# Minibinder design against a phage head-tail connector protein

The target is the phage head-tail connector protein from Paracoccus sp. MC1862.

Target sequence: MMTVADLQELMAQAGLTGDAPSSDLLLLQQKGDAAQNHIERLLGYRIDAMFGGPGLPPVPEALKEAVLQLACWWFENREAAADRERHLPFGVKDIVNEYRGWTF

Starting binder: MEAKIRRLESRIARLERMPNAGREARELKRELQEVVEEFKRSPFADSEEYKRRLIFILSRIMEVRFRN

This is the structural model for those sequences.
Amino acid sequence: MMTVADLQELMAQAGLTGDAPSSDLLLLQQKGDAAQNHIERLLGYRIDAMFGGPGLPPVPEALKEAVLQLACWWFENREAAADRERHLPFGVKDIVNEYRGWTF
Amino acid sequence: MEAKIRRLESRIARLERMPNAGREARELKRELQEVVEEFKRSPFADSEEYKRRLIFILSRIMEVRFRN
């Protein structure tokens, strides 16, 4: 599975440096994976089915931003993980709404 | 089907040259959805060429919509 946000980008979004504890970096990466999976569920398609693969257009920066924002939100607000299906940051919701619902 | 995809490609090319085409891109997105549904019902639904062209049209429309 292609991830749209690498660990360095996640760290930059979360304000972490290379000195962060390994457990925080592992958790942050797990939140990045979870955020991408959640966004793909809301979109109705996997991002790599549409973008970034061979012969496909590049991953839109807006979708990468949505994944980064959501991952960082869940990382910083661990109780939000219990509400993640119901509550999205404003920018994430708008981005998902613009890209959702495409099947080929 | 070819004619419909070519028309979409021509229209998005024009919108990319326009400095303020957000409303037109939203309208074209709705048209693209209709053509995609027709494609999926058509004898051409297995065409990887048409699928790729439709995905590129979508990506181009969205770039016009999110232009910064």

All structures and binding effects here, however believable, are computed and not measured.

## Variant 1: p.Lys40Met

With p.Lys40Met, predicted affinity is essentially unchanged. Lys40, in the binder's second helix, hydrogen-bonds to target Thr103 and lies against target Phe104. Methionine keeps the ring contact but gives up the bond, perhaps an even trade of polar for nonpolar interaction. The starting design remains the running best.

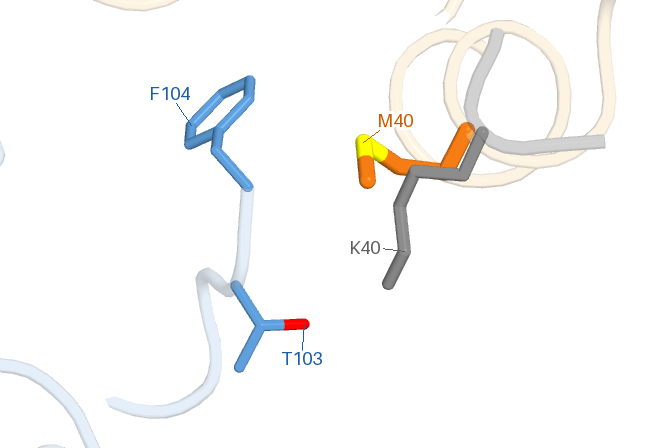
Binder p.Lys40Met beside target Thr103 and Phe104, with the old side chain gray, the new one orange and target residues blue. Dashes in these pictures mark polar contacts in a single prediction; the text counts only contacts that most of the models share.

## Variant 2: p.Val36Tyr + p.Lys40Tyr

The pair p.Val36Tyr + p.Lys40Tyr makes a far poorer predicted binder. Binder Val36 sits one helical turn from Lys40, touching target Trp102 and Phe104. The variant has no reliable placement on the target, so its contacts are unknown. Two bulky rings may crowd the target's own aromatics, though neither tyrosine can be blamed individually.

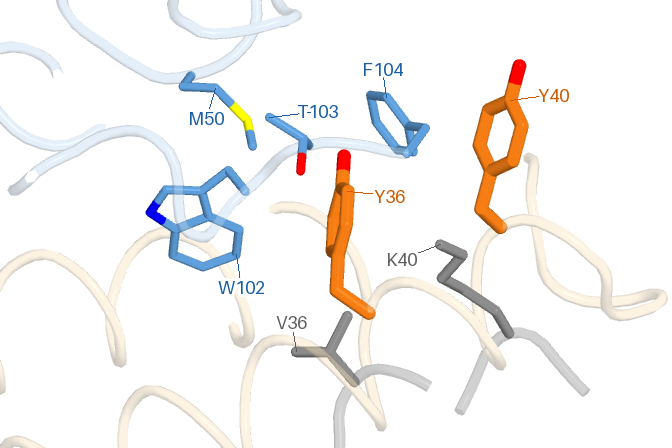
Binder p.Val36Tyr + p.Lys40Tyr, with target Met50, Trp102, Thr103 and Phe104.

## Variant 3: p.Gln33Glu

The mutation p.Gln33Glu is expected to hurt. Gln33, in the binder's second helix, rests against target Trp102, whereas the glutamate version cannot be positioned with confidence. The two side chains are nearly the same shape, which suggests that the trouble is the negative charge or the loss of a hydrogen-bond donor.

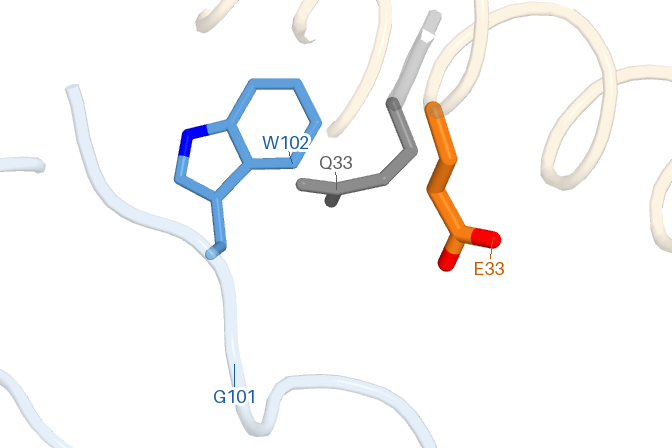
Binder p.Gln33Glu near target Gly101 and Trp102.

## Variant 4: p.Leu32Tyr + p.Phe66Ser

Under p.Leu32Tyr + p.Phe66Ser, the modelled interface deteriorates sharply. Binder Leu32 touches target Trp102, while Phe66, late in the binder's third helix, covers target Glu98 and Tyr99. No dependable binding mode emerges for the variant. Tyrosine may be too large for the first site, and serine offers little nonpolar surface at the second; either could account for the loss.

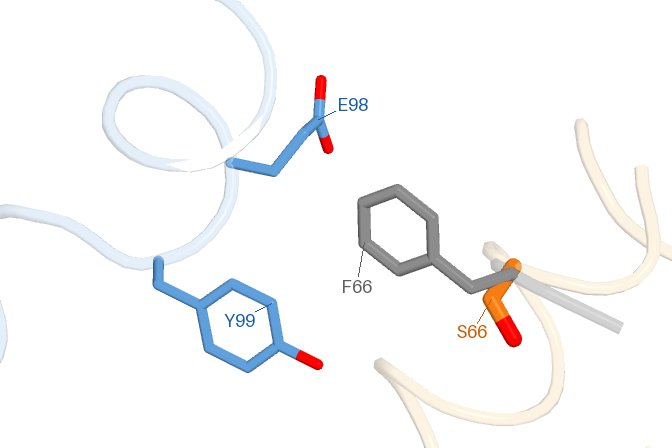
Binder p.Phe66Ser with target Glu98 and Tyr99, the variant overlaid on the earlier design's pose.

## Variant 5: p.Arg52Trp + p.Ser59Ile

Predicted affinity is much lower with p.Arg52Trp + p.Ser59Ile. In the running best, these third-helix residues face a target loop, Arg52 meeting its Gly55 and Ser59 its Pro57. The variant's position on the target is uncertain. Both replacements are bulky and hydrophobic, and such side chains help only where there is room to bury them, which may be lacking here.

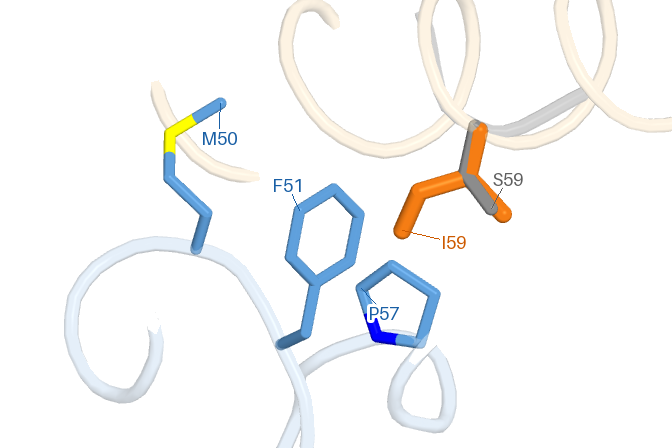
Binder p.Ser59Ile with target Met50, Phe51 and Pro57, the variant overlaid on the earlier design's pose.

## Variant 6: p.Ser59Ile + p.Arg65His

Combining p.Ser59Ile + p.Arg65His is expected to hurt badly, and it yields no trustworthy pose. Binder Arg65 forms a salt bridge with target Glu98, which the shorter, mostly neutral histidine is unlikely to maintain. Isoleucine at binder position 59 has now appeared in two large losses. Crowding against target Pro57 is a reasonable suspicion, but each time a second mutation clouds the reading.

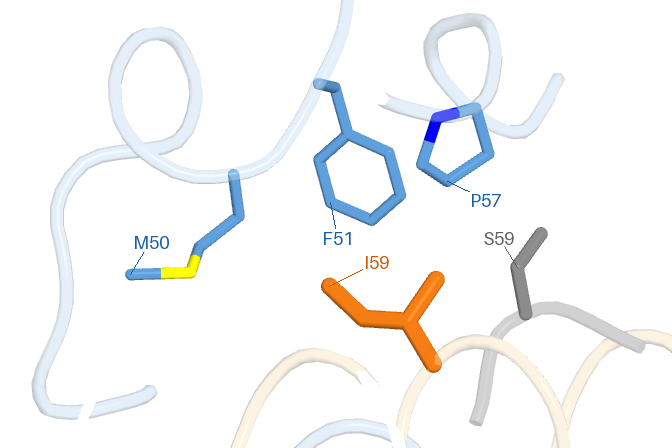
Binder p.Ser59Ile near target Met50, Phe51 and Pro57.

## Variant 7: p.Lys29Arg + p.Phe56Asp

The design carrying p.Lys29Arg + p.Phe56Asp is a much poorer predicted binder. Lys29, in the binder's second helix, forms a salt bridge with target Glu98, hydrogen-bonds to its backbone and touches target Trp102. Binder Phe56 lies on target Leu56 and Pro57. The new contacts cannot be established. Arginine keeps the charge while altering the geometry; aspartate puts a charge against a nonpolar patch, chemically the harsher change, although its effect is not isolated.

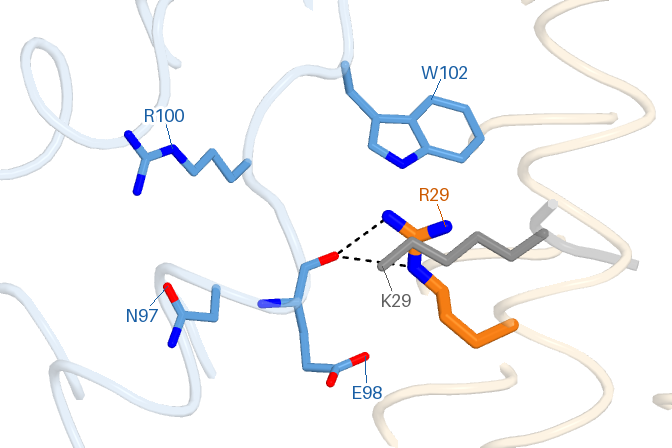
Binder p.Lys29Arg with target Asn97, Glu98, Arg100 and Trp102.

## Variant 8: p.Lys29Ile + p.Leu58Glu

The modelled interface deteriorates severely with p.Lys29Ile + p.Leu58Glu, leaving no credible arrangement of the complex. Isoleucine cannot reproduce the polar links from binder Lys29 to target Glu98. Binder Leu58 meets target Trp102 from the third helix, and a glutamate there would probably be partly buried, at the cost of shedding water. Both effects may contribute.

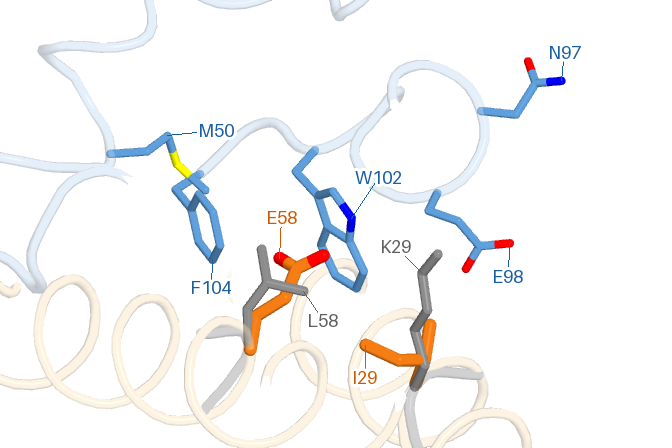
Binder p.Lys29Ile + p.Leu58Glu with target Met50, Asn97, Glu98, Trp102 and Phe104, the variant overlaid on the earlier design's pose.

## Variant 9: p.Ser10Glu + p.Phe56Trp

With p.Ser10Glu + p.Phe56Trp, predicted affinity is higher. Binder position 10, in the first helix, has no lasting target contact as either residue. Binder Trp56 keeps the phenylalanine's contacts with target Leu56 and Pro57, extends to Pro58 and hydrogen-bonds to the backbone of Gly55. An indole offers both a broad face for prolines and an NH donor, making it the likelier source of the gain, though it is not tested alone. Both mutations enter the running best.

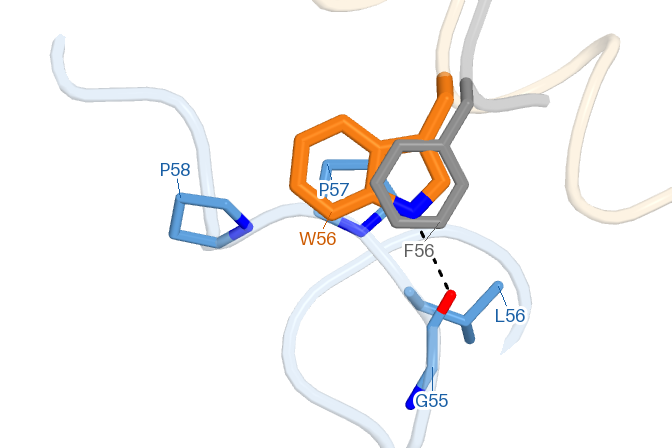
Binder p.Phe56Trp beside target Gly55, Leu56, Pro57 and Pro58.

## Variant 10: p.Lys29Phe

On its own, p.Lys29Phe gives a poorer predicted binder. The phenylalanine still touches target Trp102, but the salt bridge and backbone hydrogen bond to target Glu98 are gone. Binder Phe66 also loses a contact with target Ala62. Ring packing apparently cannot replace lysine's polar interactions, so Lys29 stays.

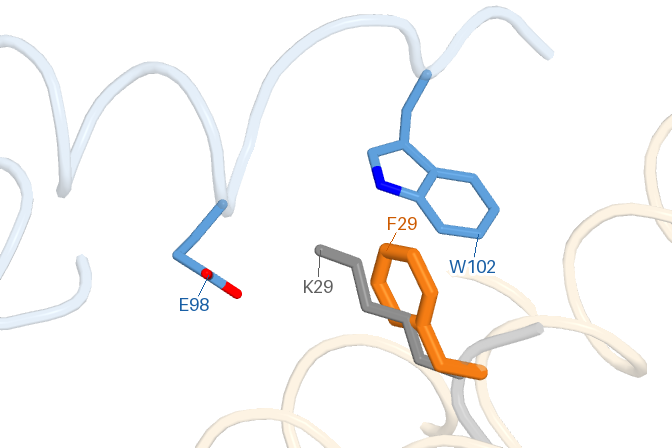
Binder p.Lys29Phe with target Glu98 and Trp102.

## Variant 11: p.Lys40Met

Applied to the current running best, p.Lys40Met is expected to help. Binder Lys40 here touches target Thr103 and Phe104 and hydrogen-bonds to the former. Met40 retains only Phe104, but the neighbouring binder Phe39 now reaches that ring too, plausibly giving it a more complete nonpolar cover.

The same mutation was neutral in variant 1, before Glu10 and Trp56 were present. Its value seems to depend on the background, for reasons the contacts leave unclear. Met40 is carried forward.

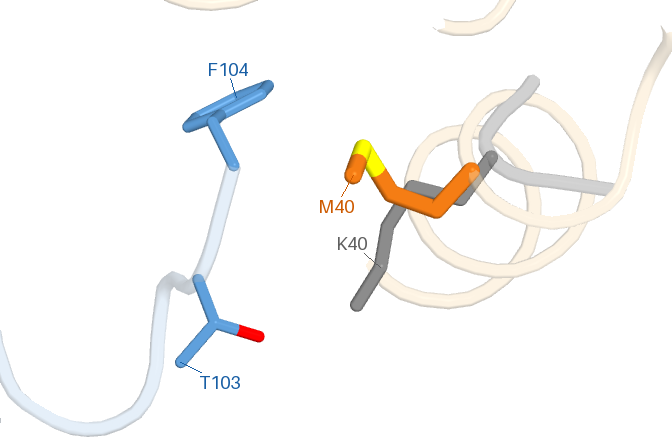
Binder p.Lys40Met near target Thr103 and Phe104.

## Variant 12: p.Trp56Asp + p.Leu58Phe

Predicted affinity falls far lower with p.Trp56Asp + p.Leu58Phe, and the binder's placement becomes doubtful. Aspartate has neither the ring that binder Trp56 spreads over target Leu56, Pro57 and Pro58 nor its donor for the Gly55 backbone. Phenylalanine at binder position 58 stays hydrophobic but may fit awkwardly beside target Trp102. The shared aspartate in variant 7 makes Asp56 a suspect without settling the matter.

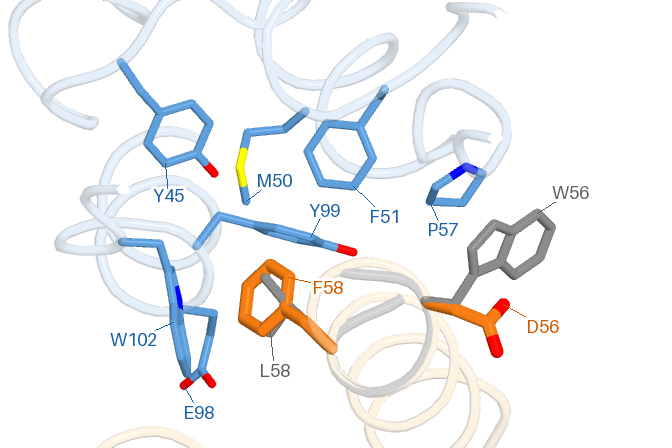
Binder p.Trp56Asp + p.Leu58Phe with target residues including Met50, Pro57, Tyr99 and Trp102, the variant overlaid on the earlier design's pose.

## Variant 13: p.Gln33Lys + p.Arg52His

The modelled interface improves with p.Gln33Lys + p.Arg52His. Binder Lys33 preserves the contact with target Trp102 and adds a hydrogen bond to the backbone of target Gly101. A long, positive donor suits a backbone carbonyl, which would also fit glutamate's poor showing in variant 3. Binder His52 touches target Leu56 as well as Gly55, perhaps because a compact ring settles closely against the loop. The credit cannot be divided, and both join the running best.

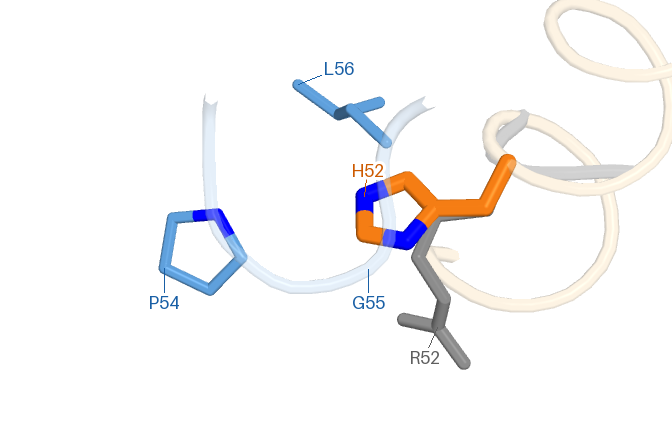
Binder p.Arg52His beside target Pro54, Gly55 and Leu56.

## Variant 14: p.Ser47Asn + p.Glu63Ala

The pair p.Ser47Asn + p.Glu63Ala is expected neither to help nor to hurt. Binder position 47 lies in a loop and position 63 in the third helix, and neither engages the target consistently before or after. Binder Phe66 picks up a contact with target Ala62, to no evident benefit. The running best is unchanged.

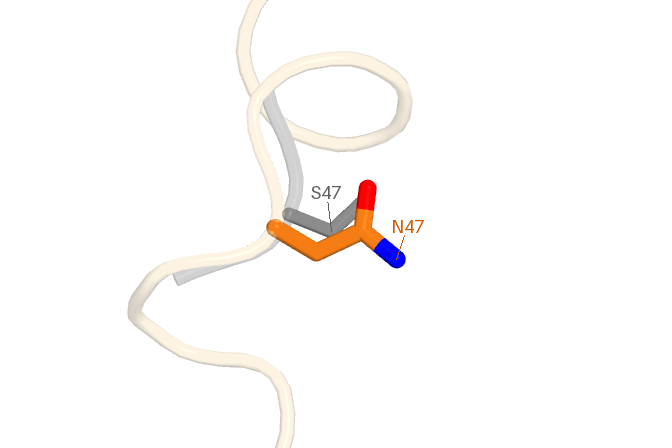
Binder p.Ser47Asn, with no target residue near enough to draw.

## Variant 15: p.Ser59Ala

With p.Ser59Ala, the design is about as good a predicted binder as the running best. Alanine touches target Pro57 just as serine does, so the hydroxyl appears dispensable. Alongside the isoleucine variants, this suggests that small size is what matters here. The binder keeps Ser59.

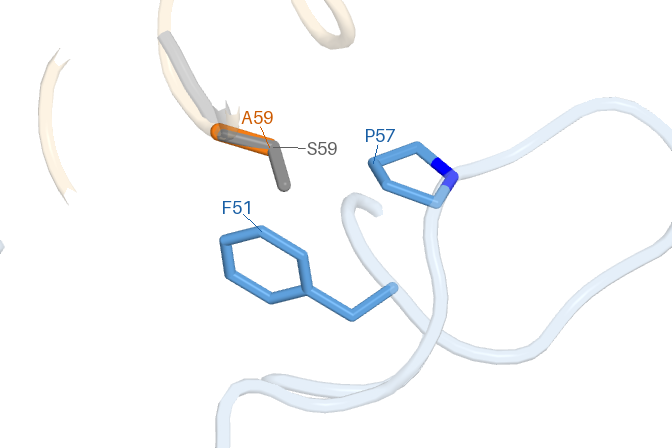
Binder p.Ser59Ala near target Phe51 and Pro57.

## Variant 16: p.His52Glu + p.Ile55Met

Introducing p.His52Glu + p.Ile55Met is expected to hurt greatly. Binder Ile55 sits centrally, touching target Met50, Leu56, Pro57 and Phe104, while binder His52 lies along target Gly55 and Leu56. The variant cannot be placed reliably. Flexible methionine may fill the branched isoleucine's space poorly, or glutamate may be unwelcome beside the loop's carbonyls and leucine. Neither mutation is kept.

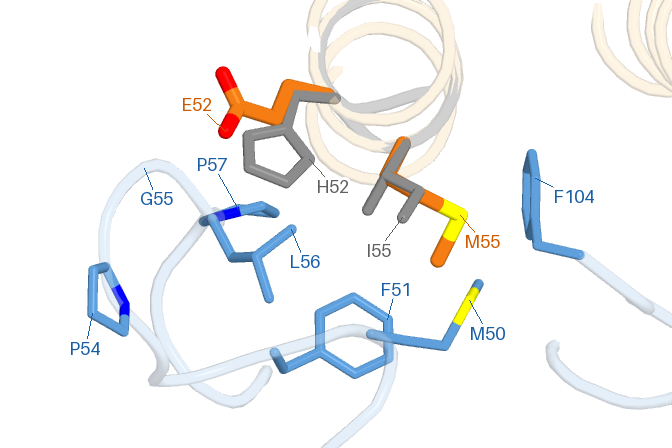
Binder p.His52Glu + p.Ile55Met with target residues including Met50, Gly55, Leu56, Pro57 and Phe104, the variant overlaid on the earlier design's pose.

## The final design and what the target wants

The overall best is variant 13, which carries p.Ser10Glu + p.Gln33Lys + p.Lys40Met + p.Arg52His + p.Phe56Trp. It is a far better predicted binder than the starting design, and its interface is modelled with confidence.

Final binder: MEAKIRRLEERIARLERMPNAGREARELKRELKEVVEEFMRSPFADSEEYKHRLIWILSRIMEVRFRN

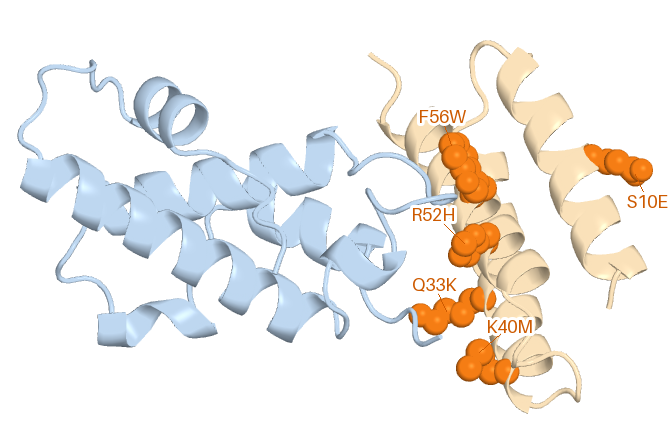
The whole final complex, with the target pale blue, the binder pale orange and side chains that differ from the start as orange spheres.

The predictions favor a close nonpolar fit around target Trp102 and Phe104, supplied by binder Leu32, Val36, Phe39, Met40, Leu54, Ile55 and Leu58. Along the target loop from Gly55 to Pro58, they favor a large aromatic donor at binder position 56 and a small residue, serine or alanine, at 59. His52 also lies here, though its benefit is inseparable from that of Lys33.

At the polar edge, the favored binder residues are positive: Lys29 and Arg65 pair with target Glu98, and Lys33 reaches the target's Gly101 backbone. Nearby, binder Met62 and Phe66 cover target Glu98 and Tyr99.

The clearest things to avoid, each tested alone, are glutamate at binder position 33 and exchanging Lys29 for phenylalanine. Evidence from paired mutations also argues, less firmly, against acidic residues at binder positions 52, 56 and 58, and against extra bulk at 32, 36, 58 and 59.